# Designing a nanobody against a Streptomyces signal peptidase

An aspartate on a loop, held by several hydrogen bonds from the starting nanobody, marks this site on a Streptomyces S26 family signal peptidase. Every structure and binding outcome here is a prediction, with no measurement behind it.

Target: MRWTAIVVLSLAAGLVWRIRRTNLRVTVVGSSMEPGLPHGTQVFTKRVPPQQLASGDIVVLPEPGSGQLIIKRIAAVGGEPAPEPMDGDPRVPRDMVVLLGDNPSHSHDSRHFGYVPARHIRGRVVRVA

Starting nanobody: QVQLVESGGGLVQTGDSLRLSCAASGRTFSHGAMGWFRQAPGKERELVAAISGSGRKTYYADFAKGRFTISRDNAKNMLYLRMSSLKPEDTAVYYCAASEFSNPGKDEGYYAYWGQGTQVTVSS

Here is the predicted structure of the unmutated complex.
């Protein structure tokens, strides 16, 4: 009788489906994360609650205005001092982040659009493919 | 959620001055950029002026430079547009808009919250 094999295959398919729902493959477009993440680099991202985001995390989110998906590094989170001149208080407001590209001369980021609500972040890069 | 209510519109003569006000209510108002947009009949809505969350950075459309002044009072949750030397071409519905991002942007899609608008009519 193959009942145990059917149950095991069903559980494995459910696990694979759950993993695929929570993890996304994203291709880097543009040069804002050079040299570390060149154009065409594939990365795996994971959805993360905003409260678990930290300085140094590489994240994906819709670009302010255009809505196109972009990739940036969190330079500071709520309560931390901002590493760049920002509008108003130099301490990052609660529930907001500062996003910077690793390649400043080719990055449209918080130097331009300012503080960004952490809830706009779609995922955190967990590894490079 | 942010709610925006404009006031101060009306009928004025060419050369007059007018101040528009926008009362904002809701969460996280003082961190977000705000702007004034306008829409004349048969035309697309266009940016007039925008201001950062702190009020330190401003942007003006070319037609507004030298004539209009955007300002905000974060203690009162108010946005203002002082318009001087008004022309018939300034006739439009004026909208208050608010962004979730702290620096001002030029595009409508940058602003998540909108008021219902206030009519400004400038006669010859």
């Amino acid at each position: 009788m193959r009942w145990t094999a059917i149950v095991v295959l069903s559980l494995a398919a459910g696990l694979v489906w759950r993993i695929r729902r929570t993890n996304l493959r994203v291709t880097v477009v543009g040069s804002s994360m050079e040299p570390g993440l060149p154009h065409g680099t594939q990365v795996f991202t994971k959805r993360v609650p905003p409260q678990q985001l930290a300085s140094g995390d590489i994240v994906v989110l819709p670009e302010p205005g255009s809505g196109q998906l972009i990739i940036k590094r969190i330079a500071a989170v709520g309560g931390e001092p901002a590493p760049e001149p920002m509008d108003g208080d130099p301490r990052v407001p609660r529930d907001m982040v500062v996003l910077l590209g690793d390649n400043p001369s080719h990055s449209h980021d918080s130097r331009h659009f300012g503080y960004v609500p952490a809830r706009h972040i779609r995922g955190r890069v967990v590894r490079v493919a | 959620q942010v709610q925006l209510v404009e006031s101060g519109g009306g009928l004025v003569q060419t050369g007059d001055s007018l101040r528009l006000s926008c009362a904002a209510s809701g969460r996280t108002f003082s961190h977000g950029a705000m702007g004034w947009f306008r829409q004349a009949p048969g035309k697309e809505r266009e940016l007039v002026a925008a201001i950062s969350g702190s009020g330190r950075k401003t942007y003006y459309a070319d037609f507004a430079k030298g004539r209009f002044t955007i300002s905000r009072d974060n203690a009162k949750n108010m946005l203002y547009l002082r318009m001087s030397s008004l022309k018939p071409e300034d006739t439009a519905v004026y909208y208050c808009a608010a962004s979730e991002f702290s620096n001002p942007g030029k595009d409508e899609g940058y602003y998540a919250y909108w008021g219902q608008g206030t009519q400004v009519t400038v006669s010859s």

Numbering runs sequentially along each chain, not by an antibody scheme. The binder's CDR2 loop holds that aspartate, Asp87, while CDR3 lies along target residues His112 to His120. Below, substituted residues are always the binder's, and the residues they touch are the target's.

1. Q: What comes of tyrosine in place of Phe101, which rests against Pro64, Val116, Pro117 and His120, plus aspartate in place of Gly109, which grazes Gly65? A: Predicted binding is essentially unchanged, so the starting design stays. Tyr101 keeps the packing and hydrogen-bonds to His120, but a backbone bond lost by binder Ser102 may offset that.

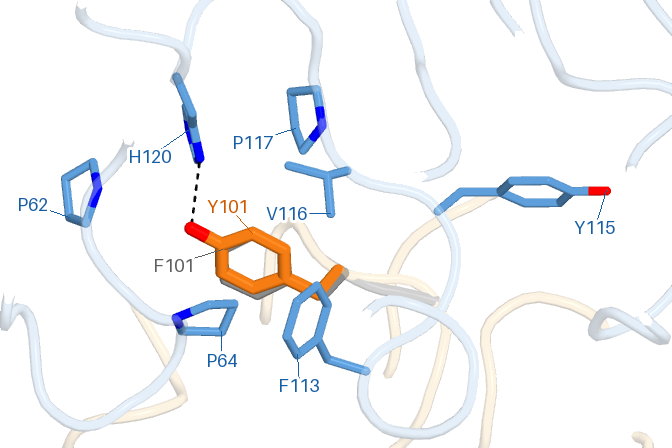
Tyrosine (orange) in place of Phe101 (gray), with target Pro64 and His120 (blue). Dashes in these pictures mark polar contacts in a single prediction; the text counts only contacts that most of the models share.

2. Q: Ser54 hydrogen-bonds to Asp87, while Glu100 makes a salt bridge with Arg119 and a hydrogen bond to His120. What if they become alanine and proline, respectively? A: The variant is predicted to bind far more weakly. Neither new side chain can make those polar contacts, a likely cause.

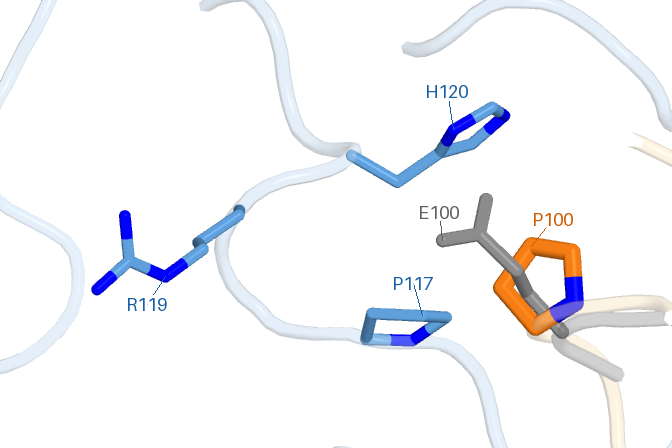
Proline in place of Glu100, with target Pro117, Arg119 and His120.

3. Q: How about proline in place of Gly109, arginine in place of Tyr110 and leucine in place of Tyr113? Tyr110 lies against Pro64, Gly65 and Phe113; the other two brush Gly65 and Arg119, respectively. A: Predicted binding is reduced. Pro109 settles against Gly65, but Arg110 only skims the target and Leu113 has no lasting contact. The lost aromatic packing probably matters.

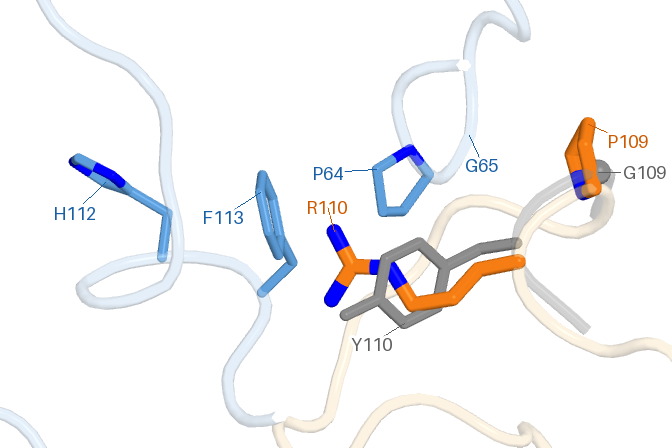
Arginine and proline in place of Tyr110 and Gly109, with target Pro64, Gly65 and Phe113.

4. Q: Glu100 pairs with Arg119, and Phe101 and Tyr110 both cover Pro64. What happens with tyrosine, serine and histidine in their respective places? A: This variant is far inferior by the score. It cannot be placed reliably on the target, perhaps because a charge pair and two packing rings change together.

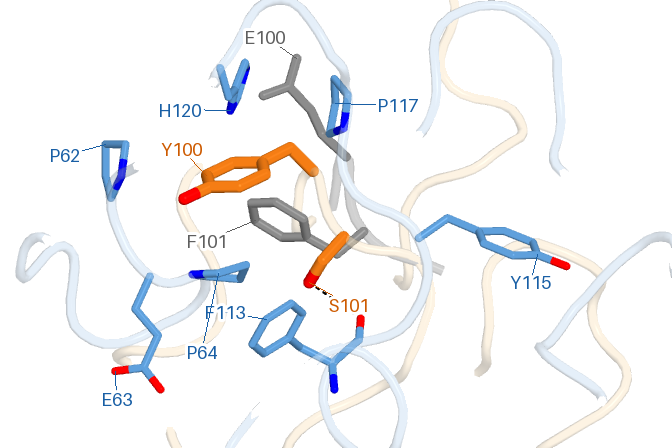
Tyrosine and serine in place of Glu100 and Phe101, with target Pro64, Pro117 and His120.

5. Q: What about phenylalanine in place of Ser54, a partner of Asp87, and glycine in place of Ser102, whose hydroxyl bonds to the Tyr115 backbone? A: The pair is predicted to impair binding. Phe54 gains packing against Asp89, Pro93 and Tyr115, and Gly102 keeps its backbone bonds, but losing both hydroxyls may cost more.

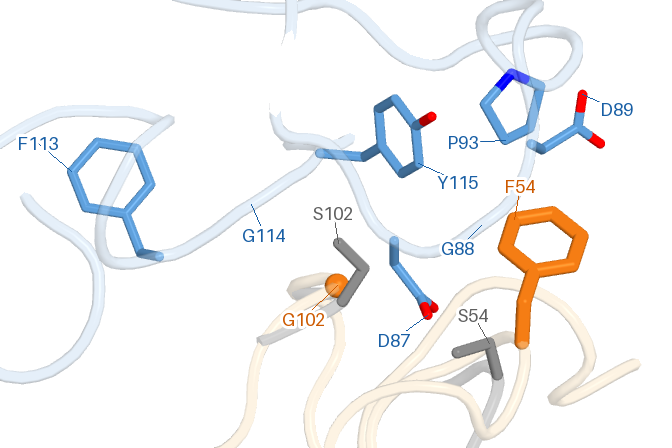
Phenylalanine and glycine in place of Ser54 and Ser102, with target Asp87, Pro93 and Tyr115.

6. Q: Arg56 grazes Asp87 and Gly88, and Ser102 bonds to Phe113 and Tyr115. What if they become asparagine and alanine? A: Predicted binding is greatly reduced. Asn56 stays peripheral, while Ala102 loses the serine's hydrogen bonds, suggesting that the hydroxyl helps seat CDR3.

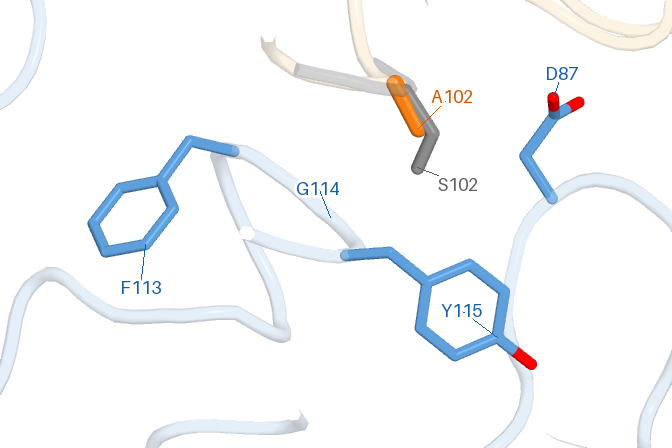
Alanine in place of Ser102, with target Phe113 and Tyr115.

7. Q: What follows from serine in place of Asn103, which bonds to the His112 and Phe113 backbones, and aspartate in place of Gly109, beside Gly65? A: The variant is predicted to bind much more weakly. Ser103 trades His112 for bonds to Asp87 and Gly114, while binder Gly53 and Ser54 lose backbone bonds to Asp87. A disturbed CDR2 may be responsible.

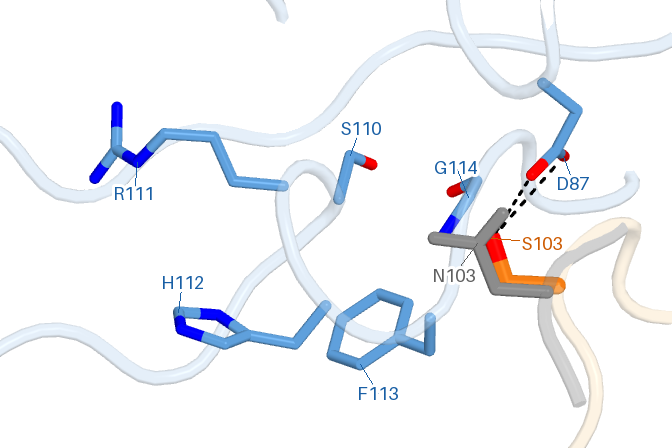
Serine in place of Asn103, with target Asp87, His112 and Gly114.

8. Q: What about tyrosine in place of both Gly32, which lacks a lasting contact, and Phe101, against His120, with asparagine in place of Gly109, beside Gly65? A: Predicted binding is improved, making this the best design so far. Tyr101 hydrogen-bonds to His120, Tyr32 brushes Met96 and Asn109 stays marginal, though CDR3 loses some bonds to the target backbone. Tyr101 brought no net gain in variant 1, so the combination may matter.

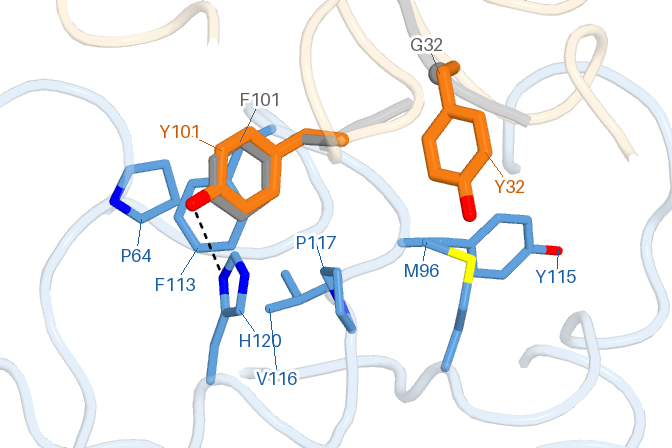
Tyrosines in place of Phe101 and Gly32, with target Met96 and His120.

9. Q: On this new background, how does glutamine in place of Arg56, which grazes Asp87, fare with alanine in place of Ser102, bonded to Tyr115? A: Together they are predicted to impair binding severely. Gln56 remains marginal and Ala102 loses its hold on Tyr115, again pointing to the serine.

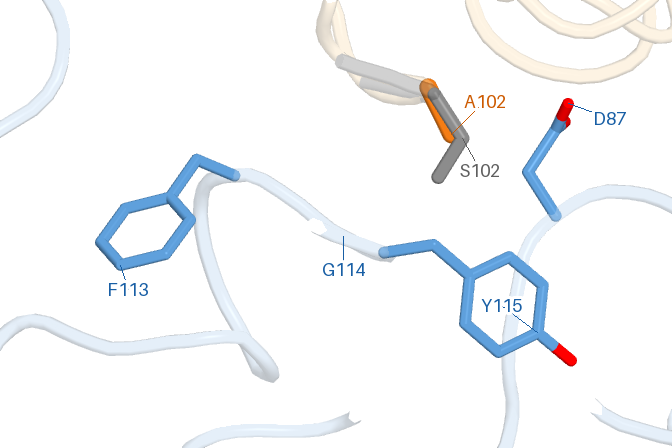
Alanine in place of Ser102, with target Gly114 and Tyr115.

10. Q: Ser54 and Ser102 hydrogen-bond to Asp87 and Tyr115, respectively. What if leucine and isoleucine take their places? A: The result is far inferior by the score. No dependable binding arrangement emerges; bulky hydrocarbons plausibly fit poorly where small hydroxyls met polar partners.

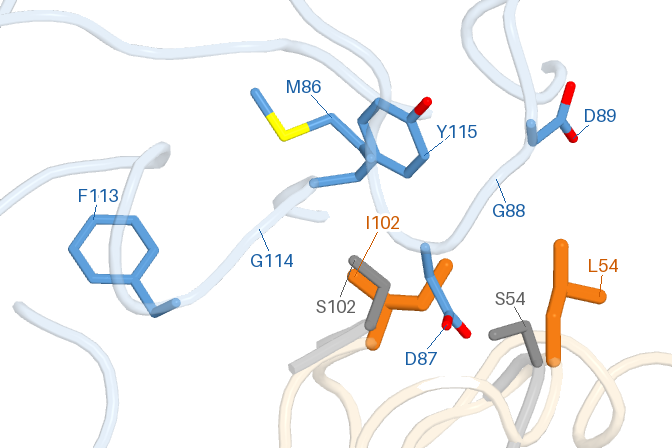
Isoleucine and leucine in place of Ser102 and Ser54, with target Asp87 and Tyr115.

11. Q: What about leucine in place of Gly53, alanine in place of Ser102 and lysine in place of Asn109? The originals bond to Asp87, bond to Tyr115 and graze Gly65, respectively. A: Predicted binding is sharply reduced. The complex is too uncertain to read, though Ala102 is a recurring suspect.

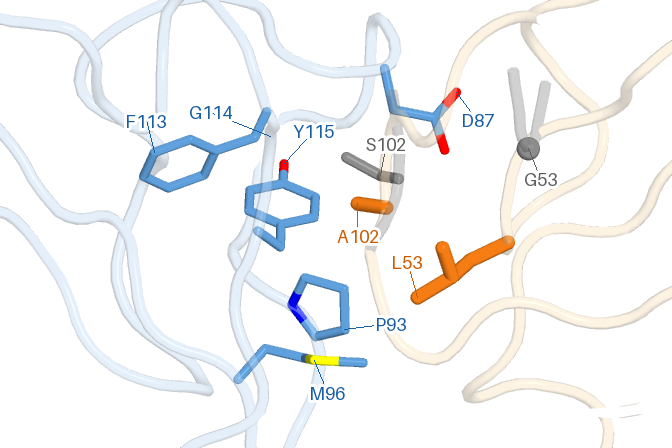
Alanine and leucine in place of Ser102 and Gly53, with target Asp87 and Tyr115.

12. Q: What comes of asparagine in place of His31, against Pro93, and arginine in place of Ser54, bonded to Asp87? A: This variant is predicted to bind more tightly and becomes the best design so far. Asn31 keeps Pro93, Arg54 only brushes Asp89 and Pro93, and several bonds to Asp87 disappear. However, binder Arg56 gains a salt bridge to Asp89 and binder Tyr32 settles against Met96. Extra positive charge may suit this acidic loop.

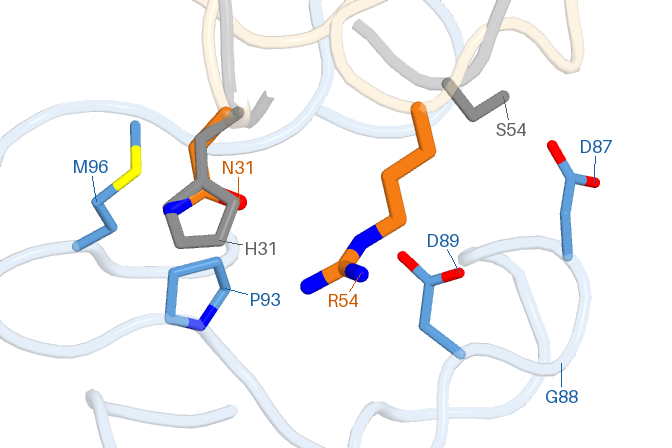
Arginine and asparagine in place of Ser54 and His31, with target Asp87, Asp89 and Pro93.

13. Q: How about aspartate in place of Asn109, beside Gly65, and phenylalanine in place of Tyr110, against Pro64, Gly65 and Phe113? A: By the score, the variant is far inferior. Both new residues touch what the old ones did, so the contacts leave this unexplained.

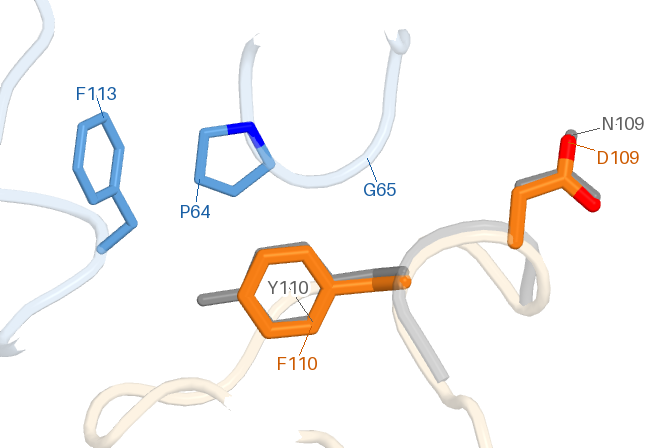
Phenylalanine and aspartate in place of Tyr110 and Asn109, with target Pro64, Gly65 and Phe113.

14. Q: Tyr101 bonds to His120, Asn103 bonds to His112, and Tyr110 covers Phe113. What if they become lysine, glycine and phenylalanine? A: Much weaker binding is predicted. No reliable placement is found, possibly because flexible, charged lysine cannot replace the ring at 101.

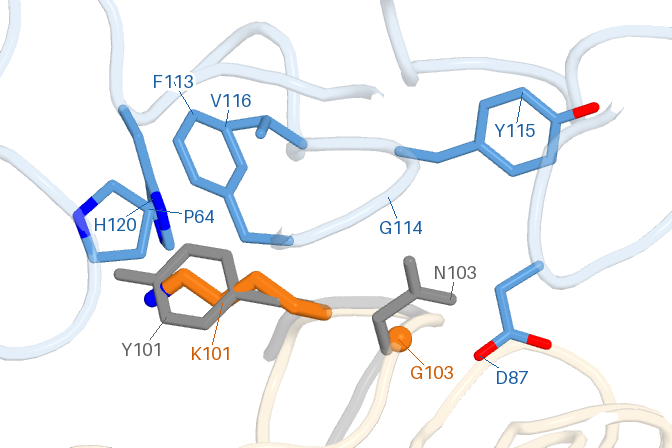
Lysine and glycine in place of Tyr101 and Asn103, with target Pro64, Phe113 and His120.

15. Q: What happens with threonine in place of Ser102 and aspartate in place of Asn103, which bond to the Tyr115 and His112 backbones? A: Predicted binding is greatly reduced. Thr102 keeps the hydroxyl bond but loses the backbone pairing with Tyr115, and Asp103 loses His112. Threonine's extra methyl may crowd the site, and aspartate lacks asparagine's hydrogen-bond donor.

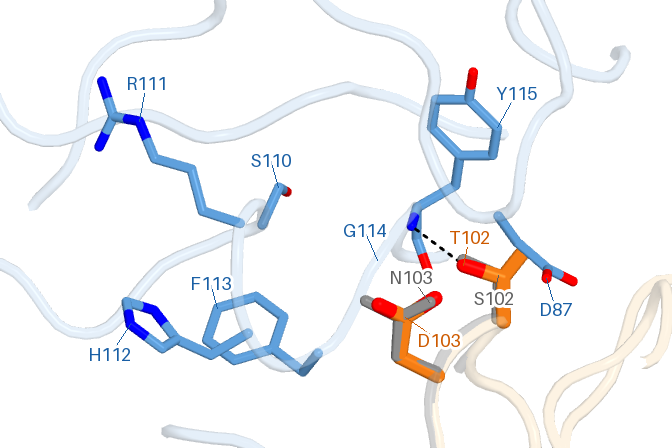
Aspartate and threonine in place of Asn103 and Ser102, with target His112 and Tyr115.

16. Q: What about arginine in place of Lys57, now salt-bridged to Asp87, and glycine in place of Asn103, which touches His112, Phe113 and Gly114? A: The pair is predicted to improve binding and is kept. Arg57 retains the salt bridge and reaches His112, while Gly103 keeps the backbone bond to Phe113. Binder Asn31 gains bonds to Asp89 as binder Arg56 lets go of it. Arginine may be taking over the asparagine's role at His112.

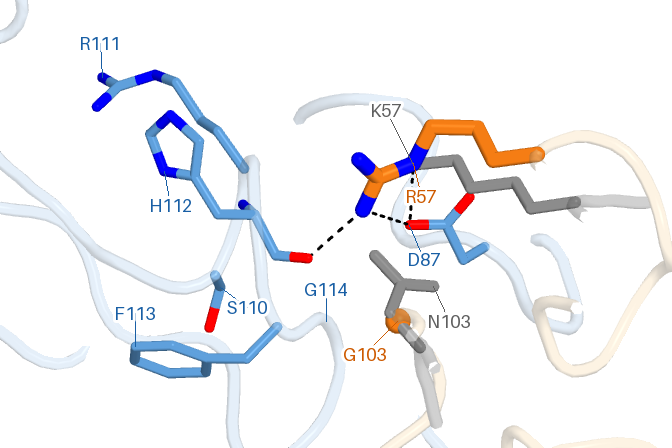
Glycine and arginine in place of Asn103 and Lys57, with target Asp87, His112 and Phe113.

Variant 16 is the best overall, far superior to the start by the score, with a confidently modelled interface. It carries Asn31, Tyr32, Arg54, Arg57, Tyr101, Gly103 and Asn109.

Final nanobody: QVQLVESGGGLVQTGDSLRLSCAASGRTFSNYAMGWFRQAPGKERELVAAISGRGRRTYYADFAKGRFTISRDNAKNMLYLRMSSLKPEDTAVYYCAASEYSGPGKDENYYAYWGQGTQVTVSS

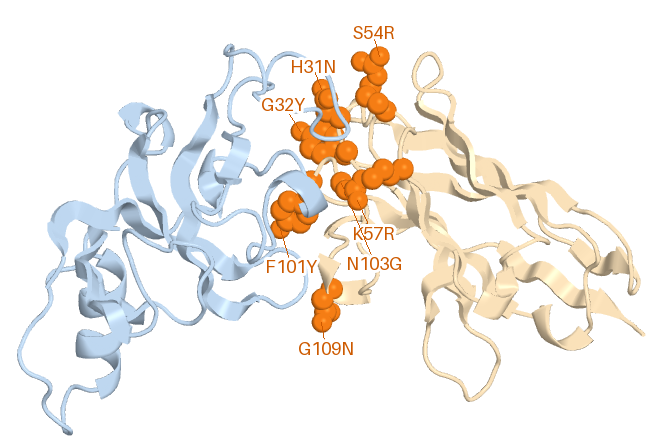
The final complex, with the target pale blue, the binder pale orange and the substituted side chains as orange spheres.

Because substitutions always came in groups, preferences at single positions are inferences. At the target's acidic loop, the predictions favor positive charge and hydrogen-bond donors. In the final model, binder Arg56 and Arg57 pair with Asp87, while Arg54 and Asn31 engage Asp89.

In the binder's CDR3, they favor glutamate at 100 for target Arg119 and His120, an aromatic ring at 101 against Pro64 and Pro117, serine's small hydroxyl at 102 for the Tyr115 backbone, and tyrosine at 110 against Phe113. Position 103 pairs with the target backbone, as asparagine or as glycine alongside Arg57.

The predictions argue against removing the charge at 100 or the ring at 101, and against serine or aspartate at 103. Every variant that replaces binder Ser102 or Tyr110, even with a close chemical relative, is predicted to bind more weakly.